# Mutating a minibinder against a cytochrome c domain

The surface this binder covers belongs to a cytochrome c domain-containing protein from Gammaproteobacteria. It combines several loops, a short helical stretch bearing a tryptophan and a histidine, and a helix with both greasy and polar side chains. All structures and changes in binding described here come from computation, not experiment.

Target sequence: MNRLVMFLMLATLLSACGSGEQDTAQKSPPVTADLRRSSDVATVQKGFRLYQENCATCHGSEGQGAPNWQQVGADGKYPPPPLNGTGHAWHHPQAALVRTIKHGTVAIGGKMPALGEKLDDEEIAAVITWFQSRWPDELYQAWARMDRQSRQN

Starting binder, 63 residues: MSKTVRELADEAMRDNPDNPGIRQFYEAYKIAVKVSGYPPDSPHDDPLYLRDIKEMIEEILKQ

Predicted structure:
């Protein structure tokens, strides 16, 4: 079976897809377990180092954001918000978090610089993995469900 | 008057009670308030954030 749509032609290479999908006996596939964080220690540590080097000056060394982040500053712009789950990051799917980090917000009236010249996509994903590791588990699970929905097949 | 995040979330849920994507968004919003101290009622919330919430709600409703 199949994912419904597929009914098709997905290659019959066994393994394929998923997890390549490699190891599945295919009658009725098992229901997926809960959406847990999938972060090995190396990825979290890489994200931490990159975050300290590129993000912490503005967002705080623990992702806590700038003081008074909810009030517009003297420059007419809002200070950097928390990334530790107590701010606004929870409603962005992964693709939107990546775009915001790559492109910044200056062109649309914010003050976050673009970081895409310094960090590639894998490095940006590692930064996201690290700051999401600060989120309470219940919040991360809710985010992961929204993120999965945004990727519908 | 500009709306707060809470007003945007409540309106989306009230107007679309059977939309599964809106329900998932609303559940995440309630969890964020409960477990992370997410502040839903700022009367001067960042306009970029409010725009992003509106755009996300609109994208969900297109599905």
């Amino acid at each position: 079976m199949n994912r419904l749509v597929m009914f098709l032609m997905l290659a019959t290479l066994l393994s394929a897809c998923g997890s390549g999908e490699q190891d599945t006996a295919q009658k009725s596939p098992p229901v997926t377990a809960d959406l847990r964080r999938s972060s090995d220690v190396a990825t979290v540590q890489k994200g931490f180092r990159l975050y300290q080097e590129n993000c912490a000056t503005c967002h705080g060394s623990e992702g806590q954001g700038a003081p008074n982040w909810q009030q517009v500053g003297a420059d007419g712009k809002y200070p950097p918000p928390p990334l530790n789950g107590t701010g606004h990051a929870w409603h962005h799917p992964q693709a939107a978090l990546v775009r915001t980090i790559k492109h910044g917000t200056v062109a649309i009236g914010g003050k976050m610089p673009a970081l895409g010249e310094k960090l590639d996509d894998e490095e940006i994903a590692a930064v996201i993995t690290w700051f999401q590791s600060r989120w309470p588990d219940e919040l991360y699970q809710a985010w992961a469900r929204m993120d999965r929905q945004s990727r519908q097949n | 008057m500009s709306k707060t995040v809470r007003e945007l979330a409540d309106e989306a849920m009230r107007d679309n009670p059977d939309n599964p994507g809106i329900r998932q968004f609303y559940e995440a919003y309630k969890i964020a308030v409960k477990v992370s101290g997410y502040p839903p009622d700022s009367p001067h919330d960042d306009p970029l954030y409010l725009r992003d919430i509106k755009e996300m709600i609109e994208e969900i409703l297109k599905q």

At the start, the binder's second helix lies against target Trp90, Glu138, Leu139 and Met146. Its third helix meets target His88, His91 and His92, and the loop between the two helices reaches target Tyr78. Each design is made from the best so far, called the reference, and compared with it.

1. The first mutation is I53D, in the third helix, where the isoleucine packs against target His91. The design ranks lower and is set aside. Asp53 keeps that contact and adds a hydrogen bond to His91, but partly burying a carboxylate probably costs more than the bond repays.

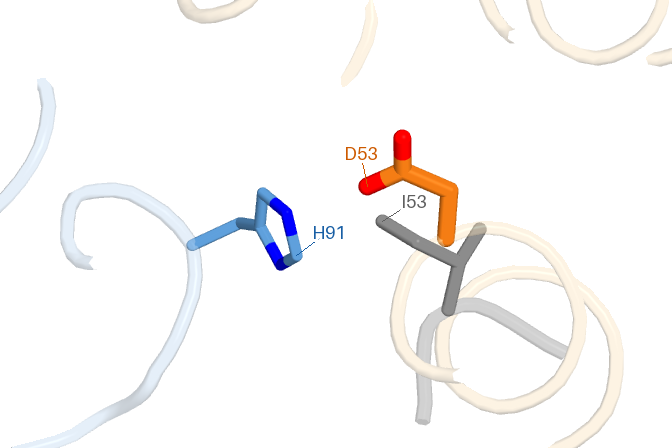
I53D beside target His91, with the old side chain in gray, the new one in orange and target residues in blue. Here and below, any dashes link polar atoms that lie close in one sampled model; the text counts only contacts that most of the models share.

2. Y49I/R51Y changes two positions in the same helix. Tyr49 rests on target His88 and His91, while Arg51 only grazes target Ile108. The result is a poorer predicted binder. Ile49 reaches His88 alone, Tyr51 finds no steady partner, and binder Lys34 loses its salt bridge to target Glu138. Reduced coverage of the histidines may contribute, though the two mutations cannot be judged separately.

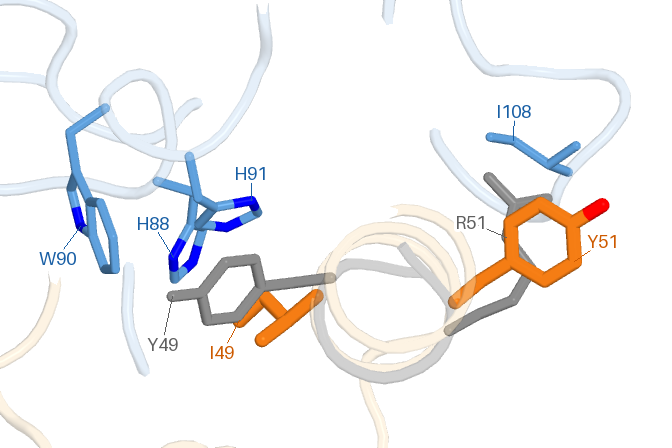
Y49I/R51Y with target His88, Trp90, His91 and Ile108.

3. In the second helix, Phe25 packs against target Trp90 and Met146, and F25M exchanges its ring for a flexible chain. By the model, this design is far less likely to bind, and it cannot be placed on the target with confidence. Methionine is also hydrophobic, so the loss suggests that the site needs the broad, rigid face of a ring.

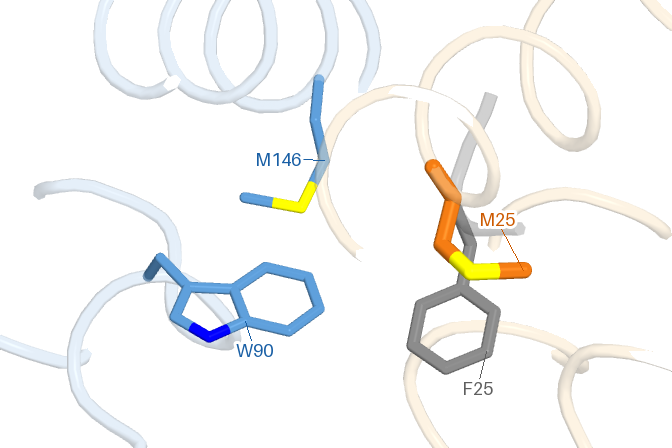
F25M with target Trp90 and Met146.

4. S42Y enlarges a binder loop residue that just brushes target Gln70. The mutation is predicted to diminish binding sharply. No reliable binding arrangement emerges, so contacts cannot explain the result. A tyrosine might crowd the nearby target loop or disturb the binder's own.

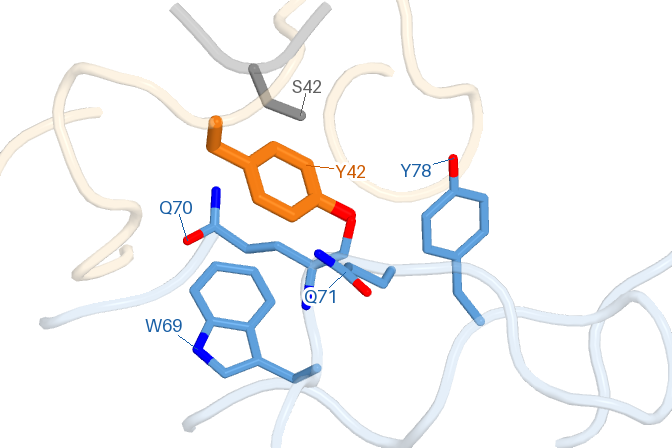
S42Y overlaid on the reference pose, near target Trp69, Gln70, Gln71 and Tyr78.

5. I31V removes one carbon from a second-helix side chain that lies on target Glu138 and Leu139. This design ranks higher and becomes the reference. Val31 keeps both contacts and adds target Ala142, which binder Ala28 now touches too. Binder Tyr49 gains a hydrogen bond to target Trp90 and binder Ile53 packs on that ring, although binder Ser36 loses its hydrogen bond to the backbone of target Gly85. The smaller side chain seems to let the helix settle closer.

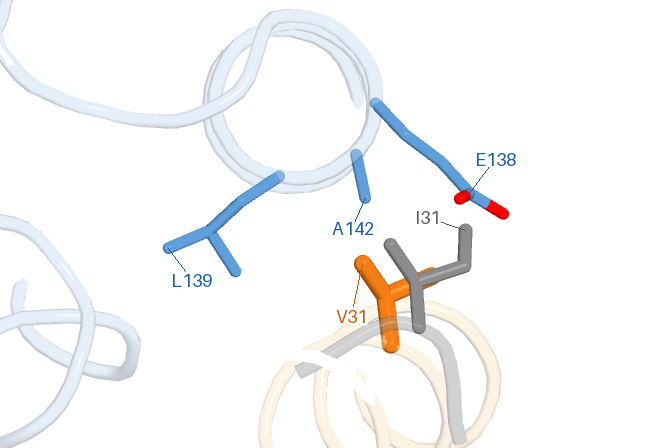
I31V with target Glu138, Leu139 and Ala142.

6. Pro20, at the start of the second helix, has no consistent contact with the target. With P20E, predicted binding is essentially unchanged, and the reference stays. Glu20 does reach target Gln149, but a contact at the exposed rim apparently adds little.

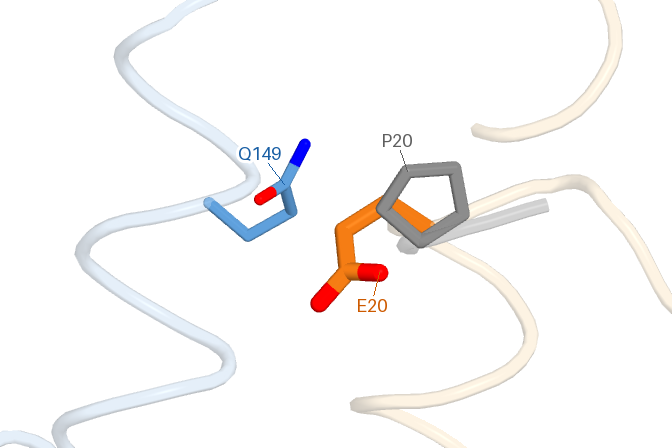
P20E beside target Gln149.

7. V35W puts the largest side chain where a binder valine packs against target Pro136. The design ranks worse. Trp35 still touches Pro136 and donates a hydrogen bond to target Glu138, while binder Gln24, toward the other end of the helix, loses contact with target Gln149. The bulky ring may lever the helix out of its fit.

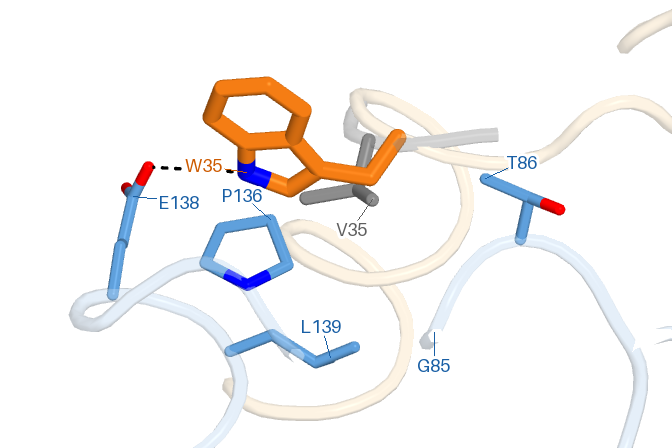
V35W with target Gly85, Thr86, Pro136, Glu138 and Leu139.

8. G21M/F25I alters neighboring turns of the second helix. Gly21 makes only glancing contact with target Gln149, and Phe25 sits on target Trp90 and Met146. This is a much poorer predicted binder, with no dependable placement on the target. Losing the ring could be enough, as in design 3, but crowding from Met21 cannot be excluded.

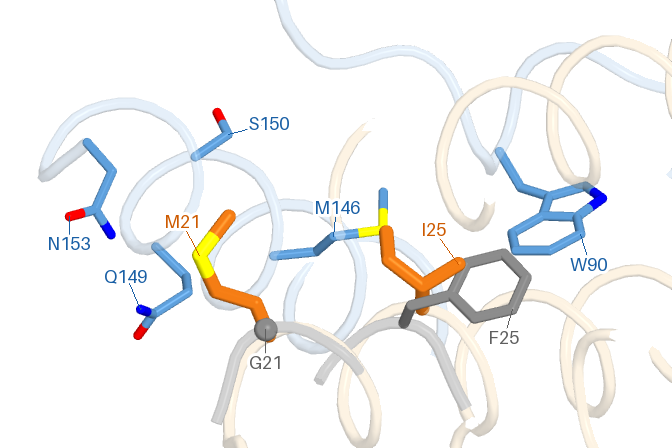
G21M/F25I overlaid on the reference pose, with target Trp90, Met146, Gln149, Ser150 and Asn153.

9. In the reference, Met56 of the third helix touches target His91, Pro93 and Met146. M56R, which keeps a long chain but gives it a charged tip, is predicted to boost binding and is carried forward. Arg56 packs only on Pro93, and the binder's last residue, Gln63, gains a hydrogen bond to the backbone of target Ser150. These contacts do not fully explain the gain. Arginine may suit a partly exposed site, where its stem can pack while its tip stays in water.

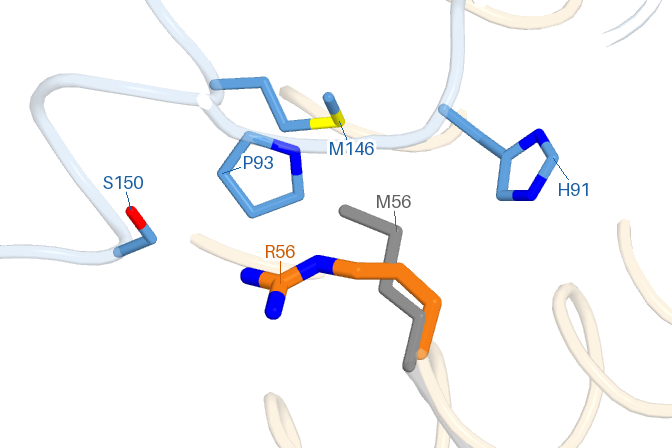
M56R with target His91, Pro93, Met146 and Ser150.

10. H44T/Y49E replaces two of the binder's rings. His44, in the loop, packs on target Trp69, Gln70, Tyr78 and His88, with hydrogen bonds to His88 and the Gln70 backbone. Tyr49 packs on target His88 and His91 and hydrogen-bonds to Trp90. The design ranks lower. Thr44 scarcely reaches Tyr78, while Glu49 touches His88 and forms hydrogen bonds to both histidines. Other contacts come and go, with binder Pro47 leaving Tyr78 and binder Ile53 leaving Trp90. The new polar bonds probably fail to make up for the lost ring packing, though neither mutation is tested alone.

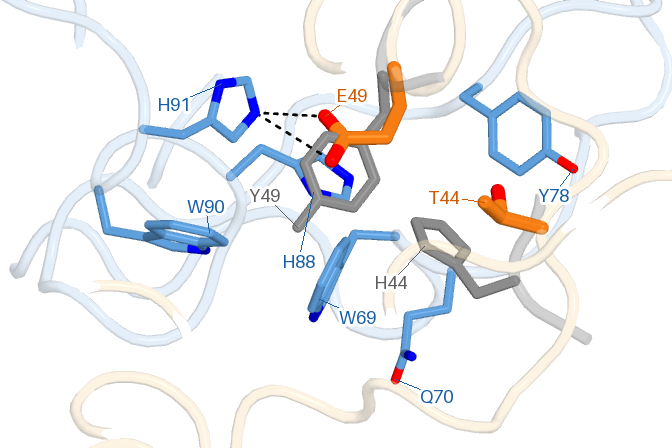
H44T/Y49E with target Trp69, Gln70, Tyr78, His88, Trp90 and His91.

11. S36V/P47F changes the end of the second helix, where Ser36 touches target Thr86, and the loop, where Pro47 rests on target Tyr78. The model finds this design more likely to bind, and it becomes the reference. The binder shifts on the target, with Val36 packing on target Gly85, Thr86 and Pro136, and Phe47 on target Gln70. Binder Pro20, Phe25 and Tyr38 gain contacts with target Gln149, His91 and Trp90, respectively. In exchange, binder Asp46 and Leu48 leave target Tyr78 and Ile108, and binder Tyr49 loses its hydrogen bond to Trp90. Added nonpolar packing is a plausible cause, but the credit belongs to the pair.

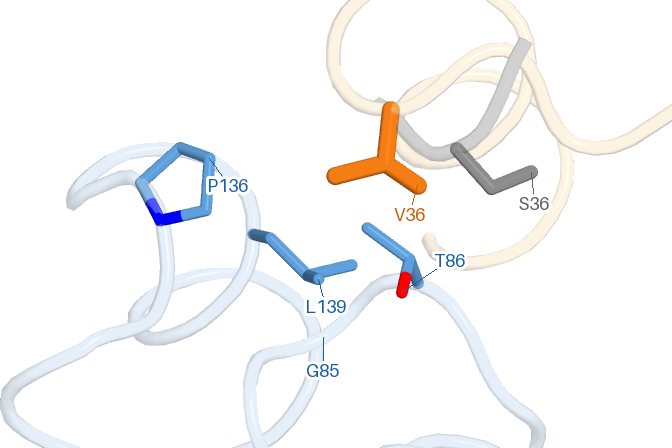
S36V with target Gly85, Thr86, Pro136 and Leu139.

12. V36L/F47L puts leucine at both of those positions, replacing the valine on target Gly85, Thr86 and Pro136 and the phenylalanine on target Gln70. It ranks worse. Leu47 still meets Gln70, while Leu36 trades Pro136 for target Leu139. Binder Tyr29, Val35 and Tyr38 lose their contacts with target Trp90, Pro136 and His91, respectively. The longer side chain at 36 may push its neighbors away, or the missing ring at 47 may be responsible.

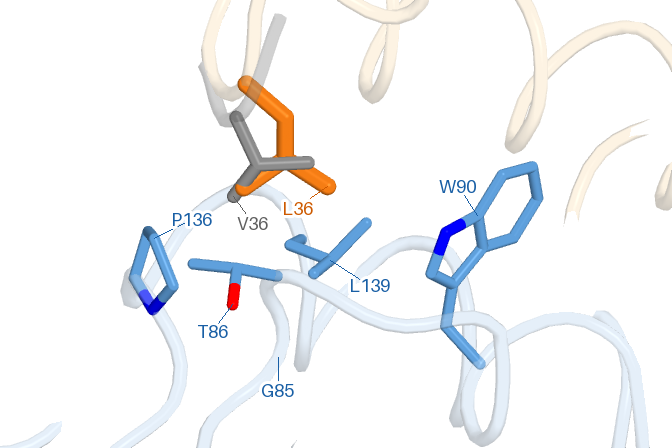
V36L with target Gly85, Thr86, Trp90, Pro136 and Leu139.

13. P20E/Q24E places two acids early in the second helix. Pro20 now packs on target Gln149, and Gln24 on target Met146 and Gln149. Predicted binding falls steeply. Glu20 has no stable contact, Glu24 only skims target Arg145 and Gln149, and binder Tyr49 loses target Gly87. The nearby arginine yields no salt bridge. Since P20E was neutral in design 6, suspicion falls on Q24E or the paired charges, although Pro20 may matter more in the shifted pose.

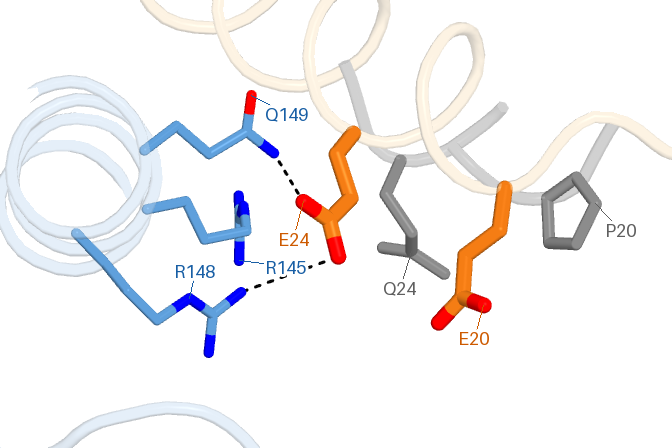
P20E/Q24E, with the old binder overlaid on the new pose, near target Arg145, Arg148 and Gln149.

14. P20Y replaces the same proline, lying against target Gln149, with an aromatic residue. The design ranks far lower, and the model finds no convincing way to seat it. Because glutamate was tolerated here in an earlier reference, proline is not always required. The bulk of tyrosine, or a closer fit since the shift, might be the trouble.

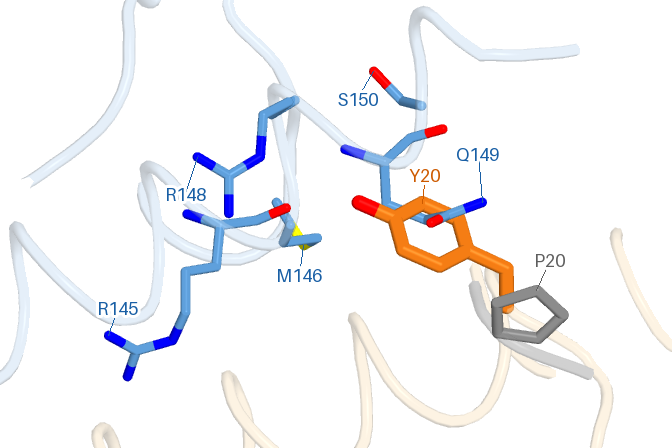
P20Y overlaid on the reference pose, with target Arg145, Met146, Arg148, Gln149 and Ser150.

15. Asp52, in the third helix, packs among target His88, His91 and His92 and hydrogen-bonds to the last two. D52E keeps the charge and lengthens the side chain by one carbon. By the model, binding becomes much less likely, and the binder's position is left uncertain. Hydrogen bonds depend on distance and angle, so glutamate probably overshoots a site that aspartate fits.

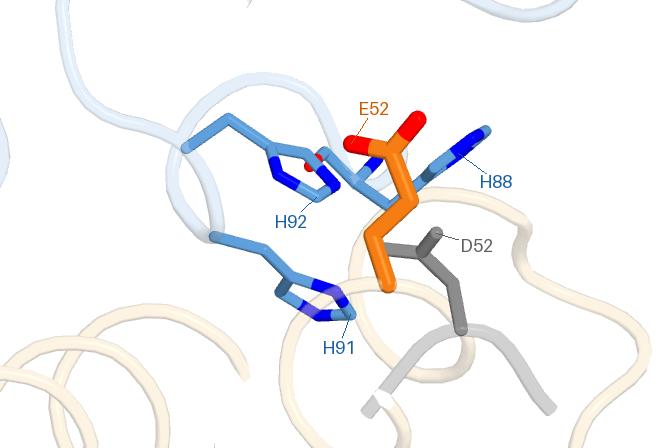
D52E overlaid on the reference pose, with target His88, His91 and His92.

16. A28F/R56Y introduces a ring on each contacting helix. Ala28 lies against target Trp90 and Ala142. Arg56, in the current reference, packs on target His91, His92 and Pro93 and hydrogen-bonds to the His91 backbone. The pair ranks far worse and gives no trustworthy pose. Phenylalanine may not fit in the space of a methyl group, and tyrosine may not reproduce the arginine's hydrogen bond. Either could account for the outcome.

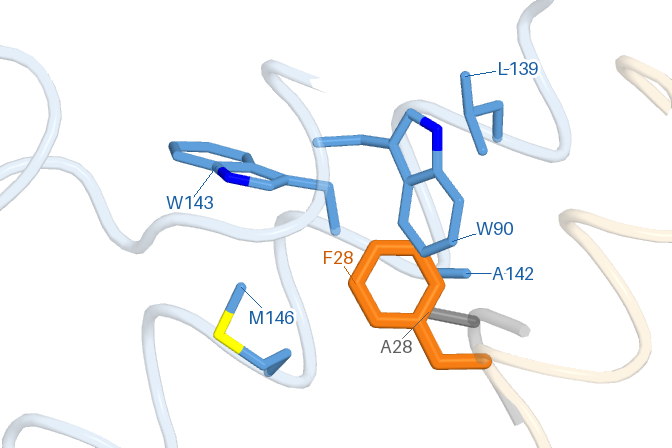
A28F with target Trp90, Leu139, Ala142, Trp143 and Met146.

17. R56I changes only the arginine that lies along target His91, His92 and Pro93. It is predicted to diminish binding greatly. Ile56 touches just His91, and the backbone hydrogen bond is gone. As the binder shifts, its Tyr38 and Ile53 gain target His88 and His91, but its Phe25 leaves target Trp90 and His91, and its Leu48 leaves target Tyr78. Taken with design 9, this suggests that the site rewards reach and a polar tip over hydrophobicity alone.

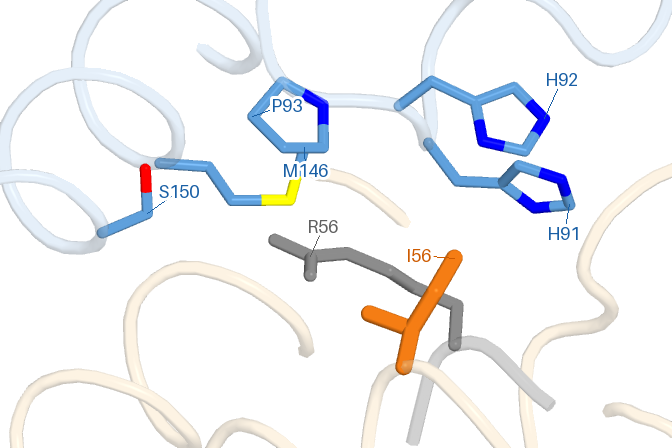
R56I with target His91, His92, Pro93, Met146 and Ser150.

18. Y29R replaces a second-helix tyrosine that packs against target Trp90. The result is a far poorer predicted binder. Arg29 still touches the tryptophan, and binder Ala28 and Leu48 gain target Met146 and His88. However, binder Val36 loses target Gly85, and binder Phe47 and Tyr49 both lose target Gln70. Arginine can stack on an indole, but here a neutral ring seems better at holding the surrounding interface in place.

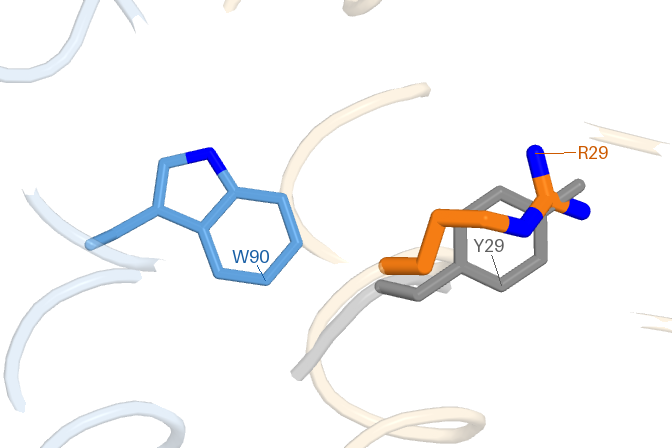
Y29R beside target Trp90.

19. F47V shortens the binder loop residue that rests on target Gln70. This design ranks much lower, so the reference is retained. Val47 makes only a marginal contact with target Tyr78. Binder Leu48 gains target His88, but binder Val36 and Tyr49 lose target Gly85 and Gly87. Valine appears too short to reach Gln70, and this single mutation supports a role for the phenylalanine in the current pose.

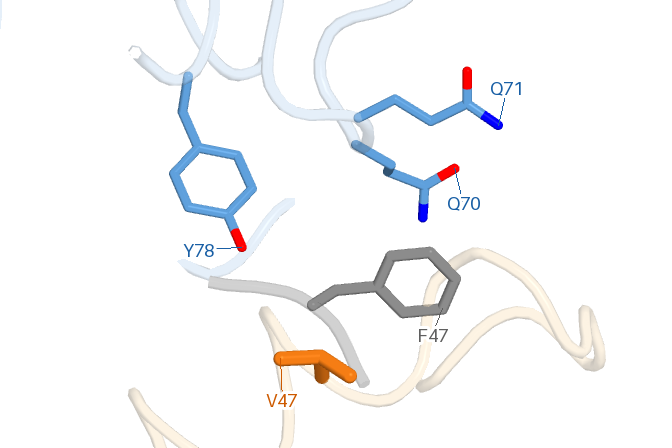
F47V with target Gln70, Gln71 and Tyr78.

The best design overall is design 11, which carries I31V/S36V/P47F/M56R. It ranks far higher than the starting binder, and its interface is predicted with confidence.

Final binder: MSKTVRELADEAMRDNPDNPGIRQFYEAYKVAVKVVGYPPDSPHDDFLYLRDIKERIEEILKQ

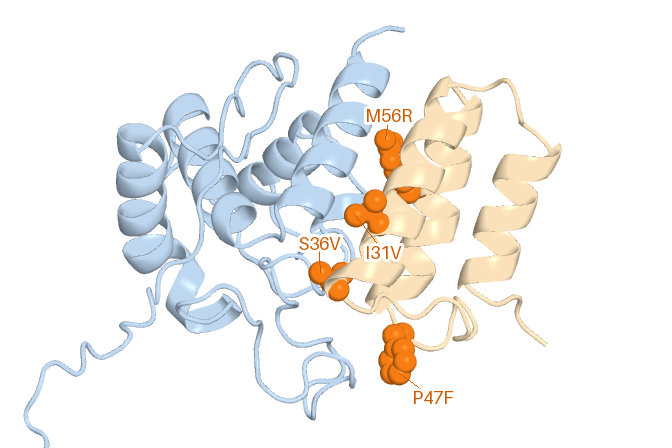
The final complex, with the target in pale blue, the binder in pale orange and the side chains that differ from the start as orange spheres.

The predictions favor a binder that surrounds target Trp90 with aromatic rings at positions 25 and 29 and small residues, here alanines, at 28 and 32. Along the rest of the second helix they favor compact valines: at 31 against target Glu138, Leu139 and Ala142, and at 35 and 36 around target Pro136. Binder Lys34 adds a salt bridge to Glu138. The evidence on size at 28 and 36 comes only from paired mutations, and position 32 was not varied.

At the target's histidines, the predictions favor precisely placed polar groups: a short aspartate at binder position 52 and a long arginine at 56, with a nonpolar residue kept at 53. Against the target loop around Gln70 they favor phenylalanine at 47 and, less certainly, tyrosine at 49.

The changes to avoid are added bulk at binder positions 20, 35 and 42, paired acids at 20 and 24, and loss of the rings that meet target Trp90 and Gln70. A new hydrogen bond is not enough by itself, since designs 1, 7 and 10 each gain such bonding and still rank lower.